# Fitting an antibody to a DUF5615 domain

How does an antibody hold a surface that is both greasy and charged? This site, on a DUF5615 domain-containing protein from an Acidimicrobiales bacterium, offered a helix with nonpolar side chains beside acidic and basic ones, flanked by polar loops. Burying the nonpolar part meant also finding partners for the polar groups that would lose their water.

The target sequence was: MRLLIDEMHSPRVAEALRADGWDAVALAEDGTLRGSPDARLLAVAVEAGRTMVTEDNGDFLRLAHLSRSEGNAHCGIIITASTRFYRGSVAYPNNLIEALRRFLAAPPVDGDTWVWWLS

The starting antibody Fv was: VH: EVQLVESGGGVVQPGRSLRLSCAASEFNIDEFTMHWVRQAPGKGLEWVALIVRGYNFKYYADSVKGRFTISRDNSKNTLYLQMNSLRAEDTAVYYCAREPGSSLLGRKELEVWGQGTTVTVSS VL: EIVMTQSPAFMSATPGDKVNISCKASQDIKRKLNWYQQKPGEAAIFIIQEASKLQPGISPRFSGSGYGTDFTLTINNIESEDAAYYFCLQTFDFPFTFGGGTKVEIK

Here is the predicted structure of the unmutated complex.
Amino acid sequence: MRLLIDEMHSPRVAEALRADGWDAVALAEDGTLRGSPDARLLAVAVEAGRTMVTEDNGDFLRLAHLSRSEGNAHCGIIITASTRFYRGSVAYPNNLIEALRRFLAAPPVDGDTWVWWLS
Amino acid sequence: EVQLVESGGGVVQPGRSLRLSCAASEFNIDEFTMHWVRQAPGKGLEWVALIVRGYNFKYYADSVKGRFTISRDNSKNTLYLQMNSLRAEDTAVYYCAREPGSSLLGRKELEVWGQGTTVTVSS
Amino acid sequence: EIVMTQSPAFMSATPGDKVNISCKASQDIKRKLNWYQQKPGEAAIFIIQEASKLQPGISPRFSGSGYGTDFTLTINNIESEDAAYYFCLQTFDFPFTFGGGTKVEIK
Repeated sequence: MRLLIDEMHSPRVAEALRADGWDAVALAEDGTLRGSPDARLLAVAVEAGRTMVTEDNGDFLRLAHLSRSEGNAHCGIIITASTRFYRGSVAYPNNLIEALRRFLAAPPVDGDTWVWWLS
Repeated sequence: EVQLVESGGGVVQPGRSLRLSCAASEFNIDEFTMHWVRQAPGKGLEWVALIVRGYNFKYYADSVKGRFTISRDNSKNTLYLQMNSLRAEDTAVYYCAREPGSSLLGRKELEVWGQGTTVTVSS
Repeated sequence: EIVMTQSPAFMSATPGDKVNISCKASQDIKRKLNWYQQKPGEAAIFIIQEASKLQPGISPRFSGSGYGTDFTLTINNIESEDAAYYFCLQTFDFPFTFGGGTKVEIK
């Protein structure tokens, strides 16, 4: 599974996952896509064959519902609830990194076009 | 040599349907994001639709949404544009174009173009 | 949708001239602007990627600049083979939109 980590998350998340041998890229590392509309970013993630990792306060949940209704497939969306993975916490980003490690080691999803709230 | 060849254009009456084809050579279309673009006589270019590589993810211009369907047949290495409920405003030369495989650090949208096929919608 | 305003619509140049073609976006598109060249009866050719990246095989007489809303394609030392239709494309947001095009003729 290949991840694309949305720009609000620390680039240390992708760095740690890559150190483990996972294919993860952060939008914060790509100045050409920073500030892009979420619809454009979802299309880019699909083109790259990457699962989007994003917070619950953006447009991706709405876009996921629209994609399903229009029959558009995507490579999956992982929602990182901002109350669960609060970026101002001293636990952040290590708590997110550990949660993503558990997810990647035993994905609770199969196929495409799924939305998963990270636990 | 990488090539894209459009076909299926013609003269049709308003309200009718037409299907355009875009045959690809020297690459597999399921590995690229594919686009349709059109140019009406005496007008600028207009982006029409895309279908993303590897997945059934499609986007349409508002002017064609609900009337046009982009698709591909990987076994025939061919991109399609199904055009329903045609209007005079759809009269144009239609081009297919490819976007290379995923690169987050530099994108080459509409990298390679075909030579076009002409659609005329008139009564 | 993002409106791209390209100017001039037409220009005539003499070999050796420096030519500038402008594209202006109706909103900030960062550097997500491509330039293309199309000769009559031919497929379009991709020349500049993301405002400024010259494509392999394209003459270094071509260059692009700009960020945000104002973009320029520059042809230095123009030659007769550069006579073509030039157009920009923004790829920042859907729908992708083109400039109106510039027809360049060489005397």

Every structure and every effect on binding here came from computation, not measurement. HC and LC mark the binder's heavy and light chains, numbered sequentially along each, and residues without a prefix belong to the target. Each trial was compared with the template, the best design up to that point.

## Trial 1: HC L104P, HC L105G, LC F96L

The predicted effect of HC L104P, HC L105G and LC F96L on binding was strongly unfavorable. In the template, HC L104 lay against V25 and L33, the HC L105 backbone hydrogen-bonded to D30, and LC F96 rested on R40. The variant could not be placed reliably. Proline and glycine may have reshaped the HC CDR3 loop, though the lost aromatic ring could also have mattered.

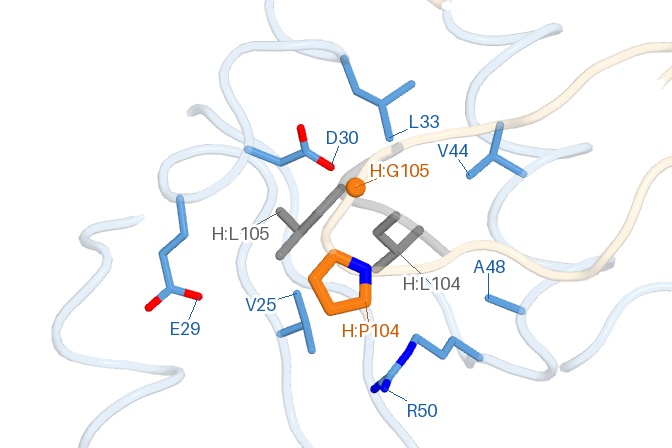
HC L104P and HC L105G are overlaid on the template's pose near V25, D30 and L33, with old side chains gray, new ones orange and target residues blue. Dashes in these pictures mark polar contacts in a single prediction; the text follows the consensus of the predictions, so the two can differ.

## Trial 2: HC V52Y, HC F57W, HC R107V

Consider HC V52Y, HC F57W and HC R107V, which greatly worsened predicted binding. HC V52 had fitted against V46 and E47, HC F57 against L42, A43, V46 and N72, and HC R107 had formed a salt bridge with E47. No trustworthy complex emerged. Larger rings plausibly crowded the helix, while valine could not replace the charge.

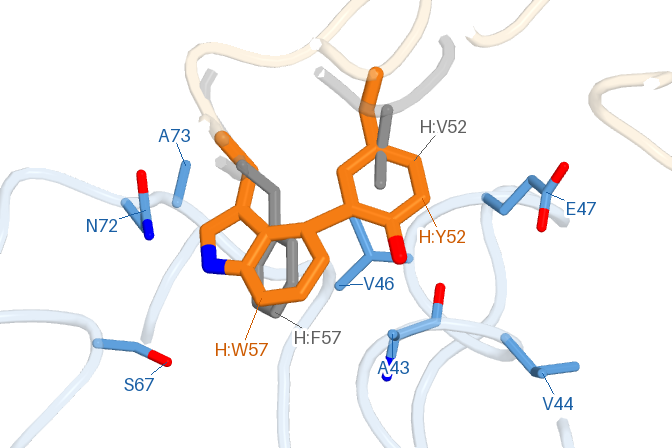
HC F57W and HC V52Y are shown with A43, V46, E47 and N72.

## Trial 3: HC E99Q, LC D93F

Given HC E99Q and LC D93F, the binder was expected to bind far worse. HC E99 had sat near the like-charged E47, and LC D93 against P37. Removing a repulsion and offering proline a ring sounded reasonable, yet the binding position became uncertain. The contacts did not explain why.

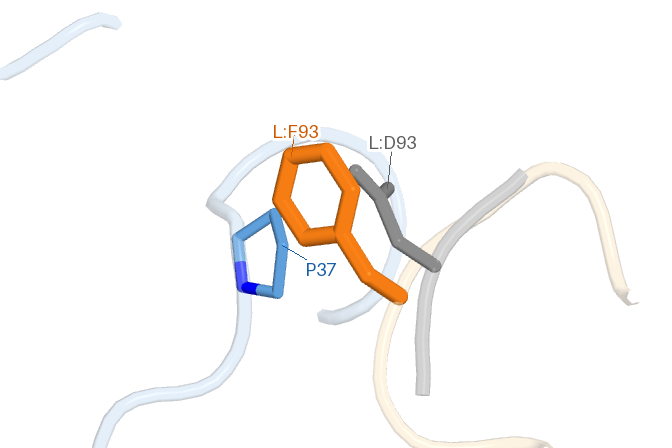
LC D93F is overlaid on the template's pose beside P37.

## Trial 4: HC Y55R, LC K32Q

For HC Y55R with LC K32Q, the computed effect on binding was strongly favorable. HC R55 kept the tyrosine's contacts with V46 and C75, though not D112. LC K32 had only grazed T32 and L33, whereas LC Q32 hydrogen-bonded to the T32 backbone. Elsewhere, HC K65 gained a salt bridge with E70. A neutral amide may have suited the polar loop better, being cheaper to bury than a charge, but neither mutation was tested alone. This became the template.

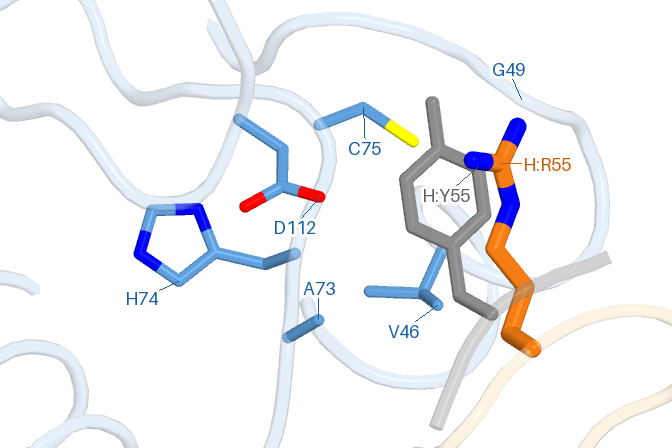
HC Y55R is shown with V46, C75 and D112.

## Trial 5: HC P100K, HC S103E, HC K108A

Next came HC P100K, HC S103E and HC K108A, which improved predicted binding. None of the old residues had steady target contacts, and of the new ones only HC A108 brushed R40.

Their neighbors changed more. HC L105 left D30 and reached V44, and the HC G106 backbone hydrogen-bonded to R40. HC R107 traded its salt bridge with E47 for one with D30, escaping the like-charged R40. The gain probably came from the loop resettling. All three mutations were carried forward.

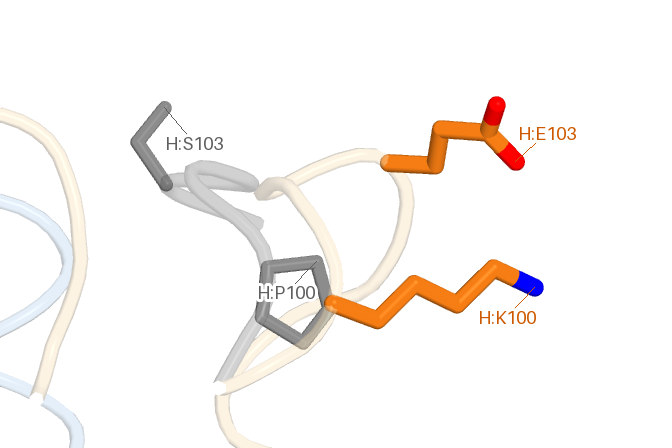
HC S103E and HC P100K are shown with the old binder overlaid on the new pose and no target residue close enough to draw.

## Trial 6: HC R53S, HC L105R, HC A108S

With HC R53S, HC L105R and HC A108S, the binder was predicted to bind much more weakly. HC S53 lost arginine's hydrogen bond to the E47 backbone and scarcely reached that residue. HC R105 lay against D30, abandoning leucine's contacts with L33 and V44, and the salt bridge from HC R107 to D30 disappeared. A new hydrogen bond from HC S108 to R40 apparently could not make up for the lost nonpolar contact and charge pairing.

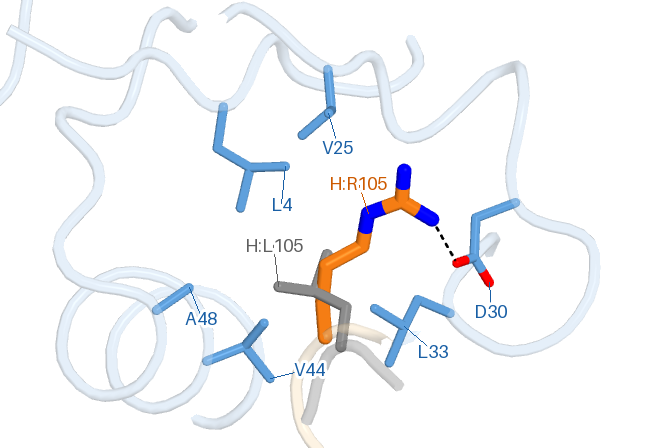
HC L105R is shown with D30, L33 and V44.

## Trial 7: HC R53S, HC F57K, LC D93N

The modelled effect of HC R53S, HC F57K and LC D93N on binding was sharply unfavorable. The variant had no dependable placement. The template's residues had touched E47, the patch around V46, and P37, respectively. Lysine seemed a poor substitute for a ring on that largely nonpolar patch, although its share of the loss was unknown.

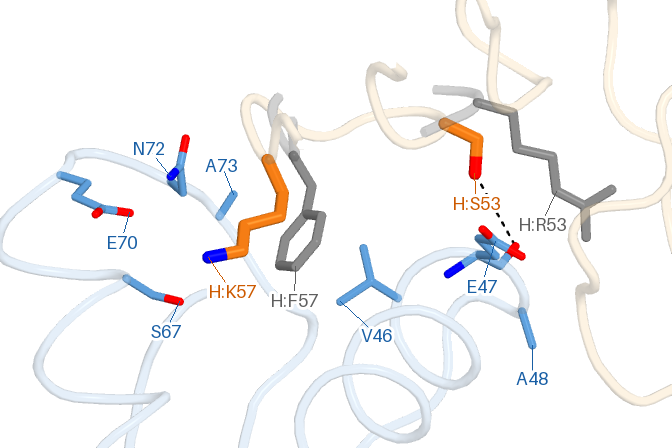
HC F57K and HC R53S are shown with V46, E47 and N72.

## Trial 8: HC N28T

Take HC N28T, which on its own improved predicted binding. Neither asparagine nor threonine made steady contact with the target from this HC CDR1 position, so the contacts offered no explanation. An effect on loop shape was one possibility. The mutation joined the template.

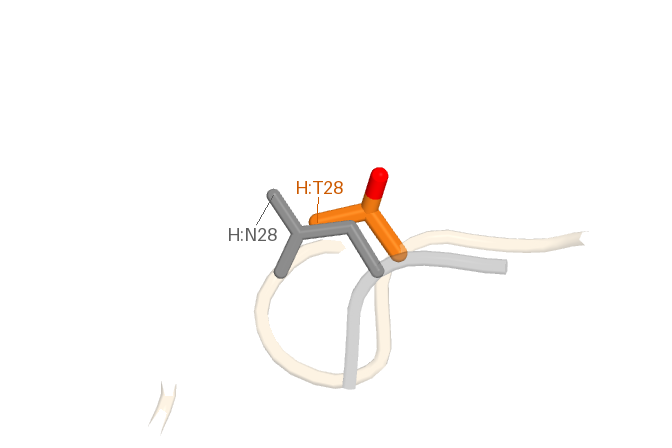
HC N28T is shown with no target residue close enough to draw.

## Trial 9: HC Y59R, LC E50Y, LC F92S

Once given HC Y59R, LC E50Y and LC F92S, the binder was expected to bind far worse. HC Y59 had only skimmed A39, but LC E50 had hydrogen-bonded to T32, and LC F92 had covered G35, S36 and P37. The new complex was too uncertain to read. Losing both a polar partner and a ring along one target loop was a plausible cause.

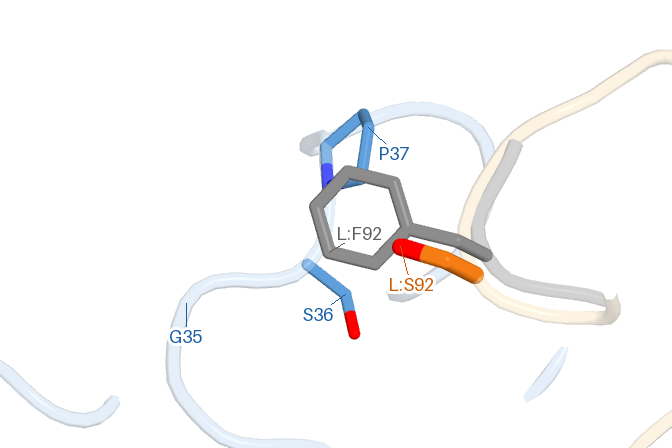
LC F92S is overlaid on the template's pose beside G35, S36 and P37.

## Trial 10: HC R55Y, LC Q32K

Restoring the original residues through HC R55Y and LC Q32K had a strongly unfavorable effect on predicted binding. HC Y55 still touched V46 and added C75. LC K32 kept the hydrogen bond to the T32 backbone but lost the one glutamine by now made to S36. LC E50 also let go of T32, and HC R107 lost its bridge to D30. This supported the pair from trial 4 without separating its members.

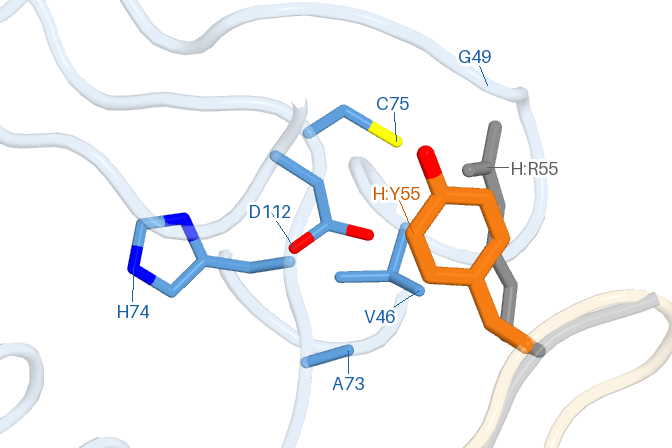
HC R55Y is shown with V46, C75 and D112.

## Trial 11: HC R53T, HC L104K, LC F92H

Now consider HC R53T, HC L104K and LC F92H, which left predicted binding about the same. HC T53 stayed against E47 without arginine's hydrogen bond. HC K104, like the leucine by this stage, only skirted V25, A48 and R50. LC H92 gave up G35 and S36 but kept P37, while HC N56 gained a hydrogen bond to the G71 backbone. Touching E47 and P37 may have been enough. The template was unchanged.

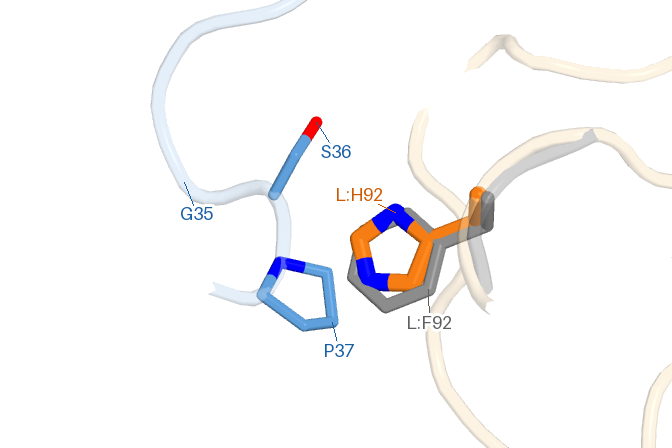
LC F92H is shown with G35, S36 and P37.

## Trial 12: HC N56T, HC R107D, LC R31T

Carrying HC N56T, HC R107D and LC R31T, the binder was predicted to bind worse. HC T56 lost asparagine's backbone pairing with A73, and LC T31 no longer reached G31 or T32. HC D107 gave up the bridge to D30 and the contact with L33, as might be expected of an acid facing another acid. Any of these losses could have contributed.

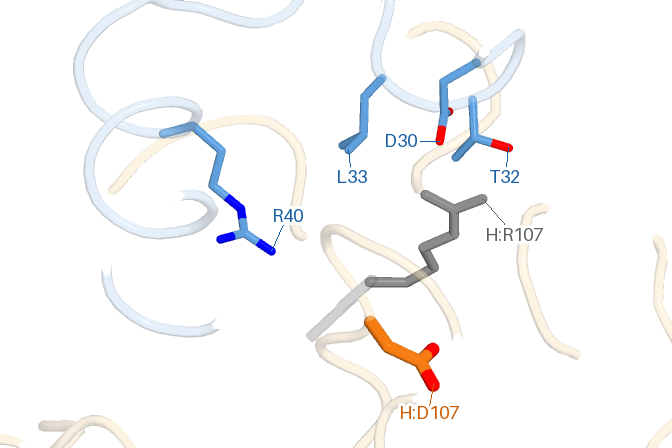
HC R107D is shown with D30, T32, L33 and R40.

## Trial 13: HC L105F, LC R31K, LC Q32K

The computed effect of HC L105F, LC R31K and LC Q32K on binding was heavily unfavorable. HC F105 retained leucine's contacts, by then L4, V25, L33 and V44, and added D30. LC K31 lost the hydrogen bond to the G31 backbone. As in trial 10, LC K32 bonded to T32 but not S36, and LC E50 lost its hydrogen bond to T32. That repetition cast suspicion on LC K32 without clearing the other mutations.

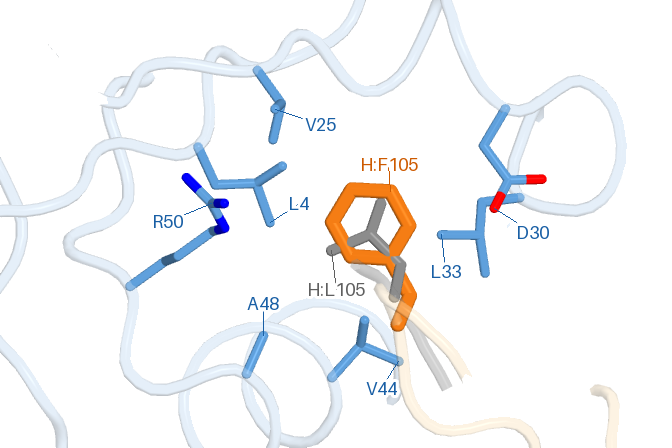
HC L105F is shown with L4, V25, D30, L33 and V44.

## Trial 14: HC R107K

Consider HC R107K, which made little difference to predicted binding. Lysine preserved the salt bridge with D30 and the contact with L33, and also touched T32. A long, positive side chain of either kind seemed sufficient. The template kept its arginine.

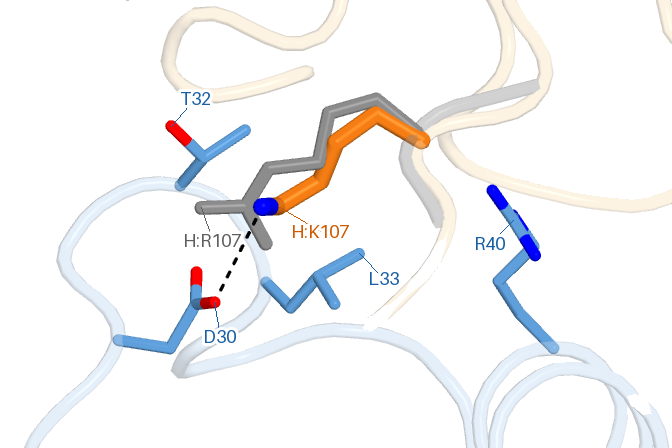
HC R107K is shown with D30, T32, L33 and R40.

## What this target wants

The best design came from trial 8 and carried HC N28T, HC Y55R, HC P100K, HC S103E, HC K108A and LC K32Q. Its interface was modelled confidently, and its predicted binding was far better than at the start.

Its sequence was: VH: EVQLVESGGGVVQPGRSLRLSCAASEFTIDEFTMHWVRQAPGKGLEWVALIVRGRNFKYYADSVKGRFTISRDNSKNTLYLQMNSLRAEDTAVYYCAREKGSELLGRAELEVWGQGTTVTVSS VL: EIVMTQSPAFMSATPGDKVNISCKASQDIKRQLNWYQQKPGEAAIFIIQEASKLQPGISPRFSGSGYGTDFTLTINNIESEDAAYYFCLQTFDFPFTFGGGTKVEIK

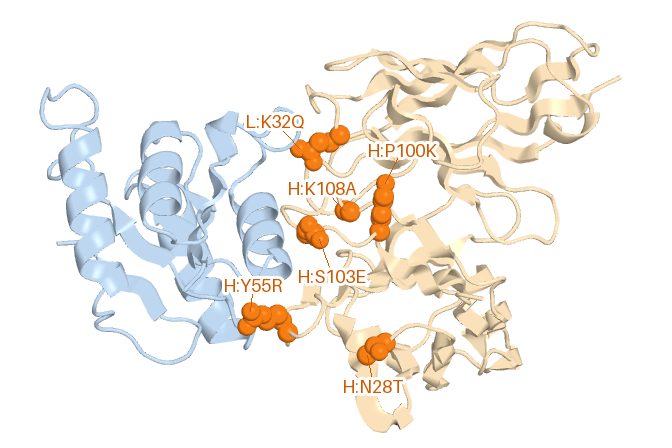
The whole final complex is shown with the target pale blue, the binder pale orange and side chains that differ from the start as orange spheres.

The predictions favored nonpolar cover for nonpolar patches: HC V52 and HC F57 around V46, HC L105 against L4, V25, L33 and V44, and LC F94 and LC F96 along R40. They favored hydrogen-bonding partners for the G31 to S36 loop, supplied by LC R31, LC Q32 and LC E50, with LC Q32 supported alongside HC R55. They also favored a long positive side chain at HC 107 facing D30, a ring at LC 92 over P37, and threonine at HC 28, away from the interface.

They argued against lysine at LC 32, serine at HC 53, and replacing HC F57, HC L105 or LC D93 with the residues tried. Because those mutations always came in groups, each warning remained an inference.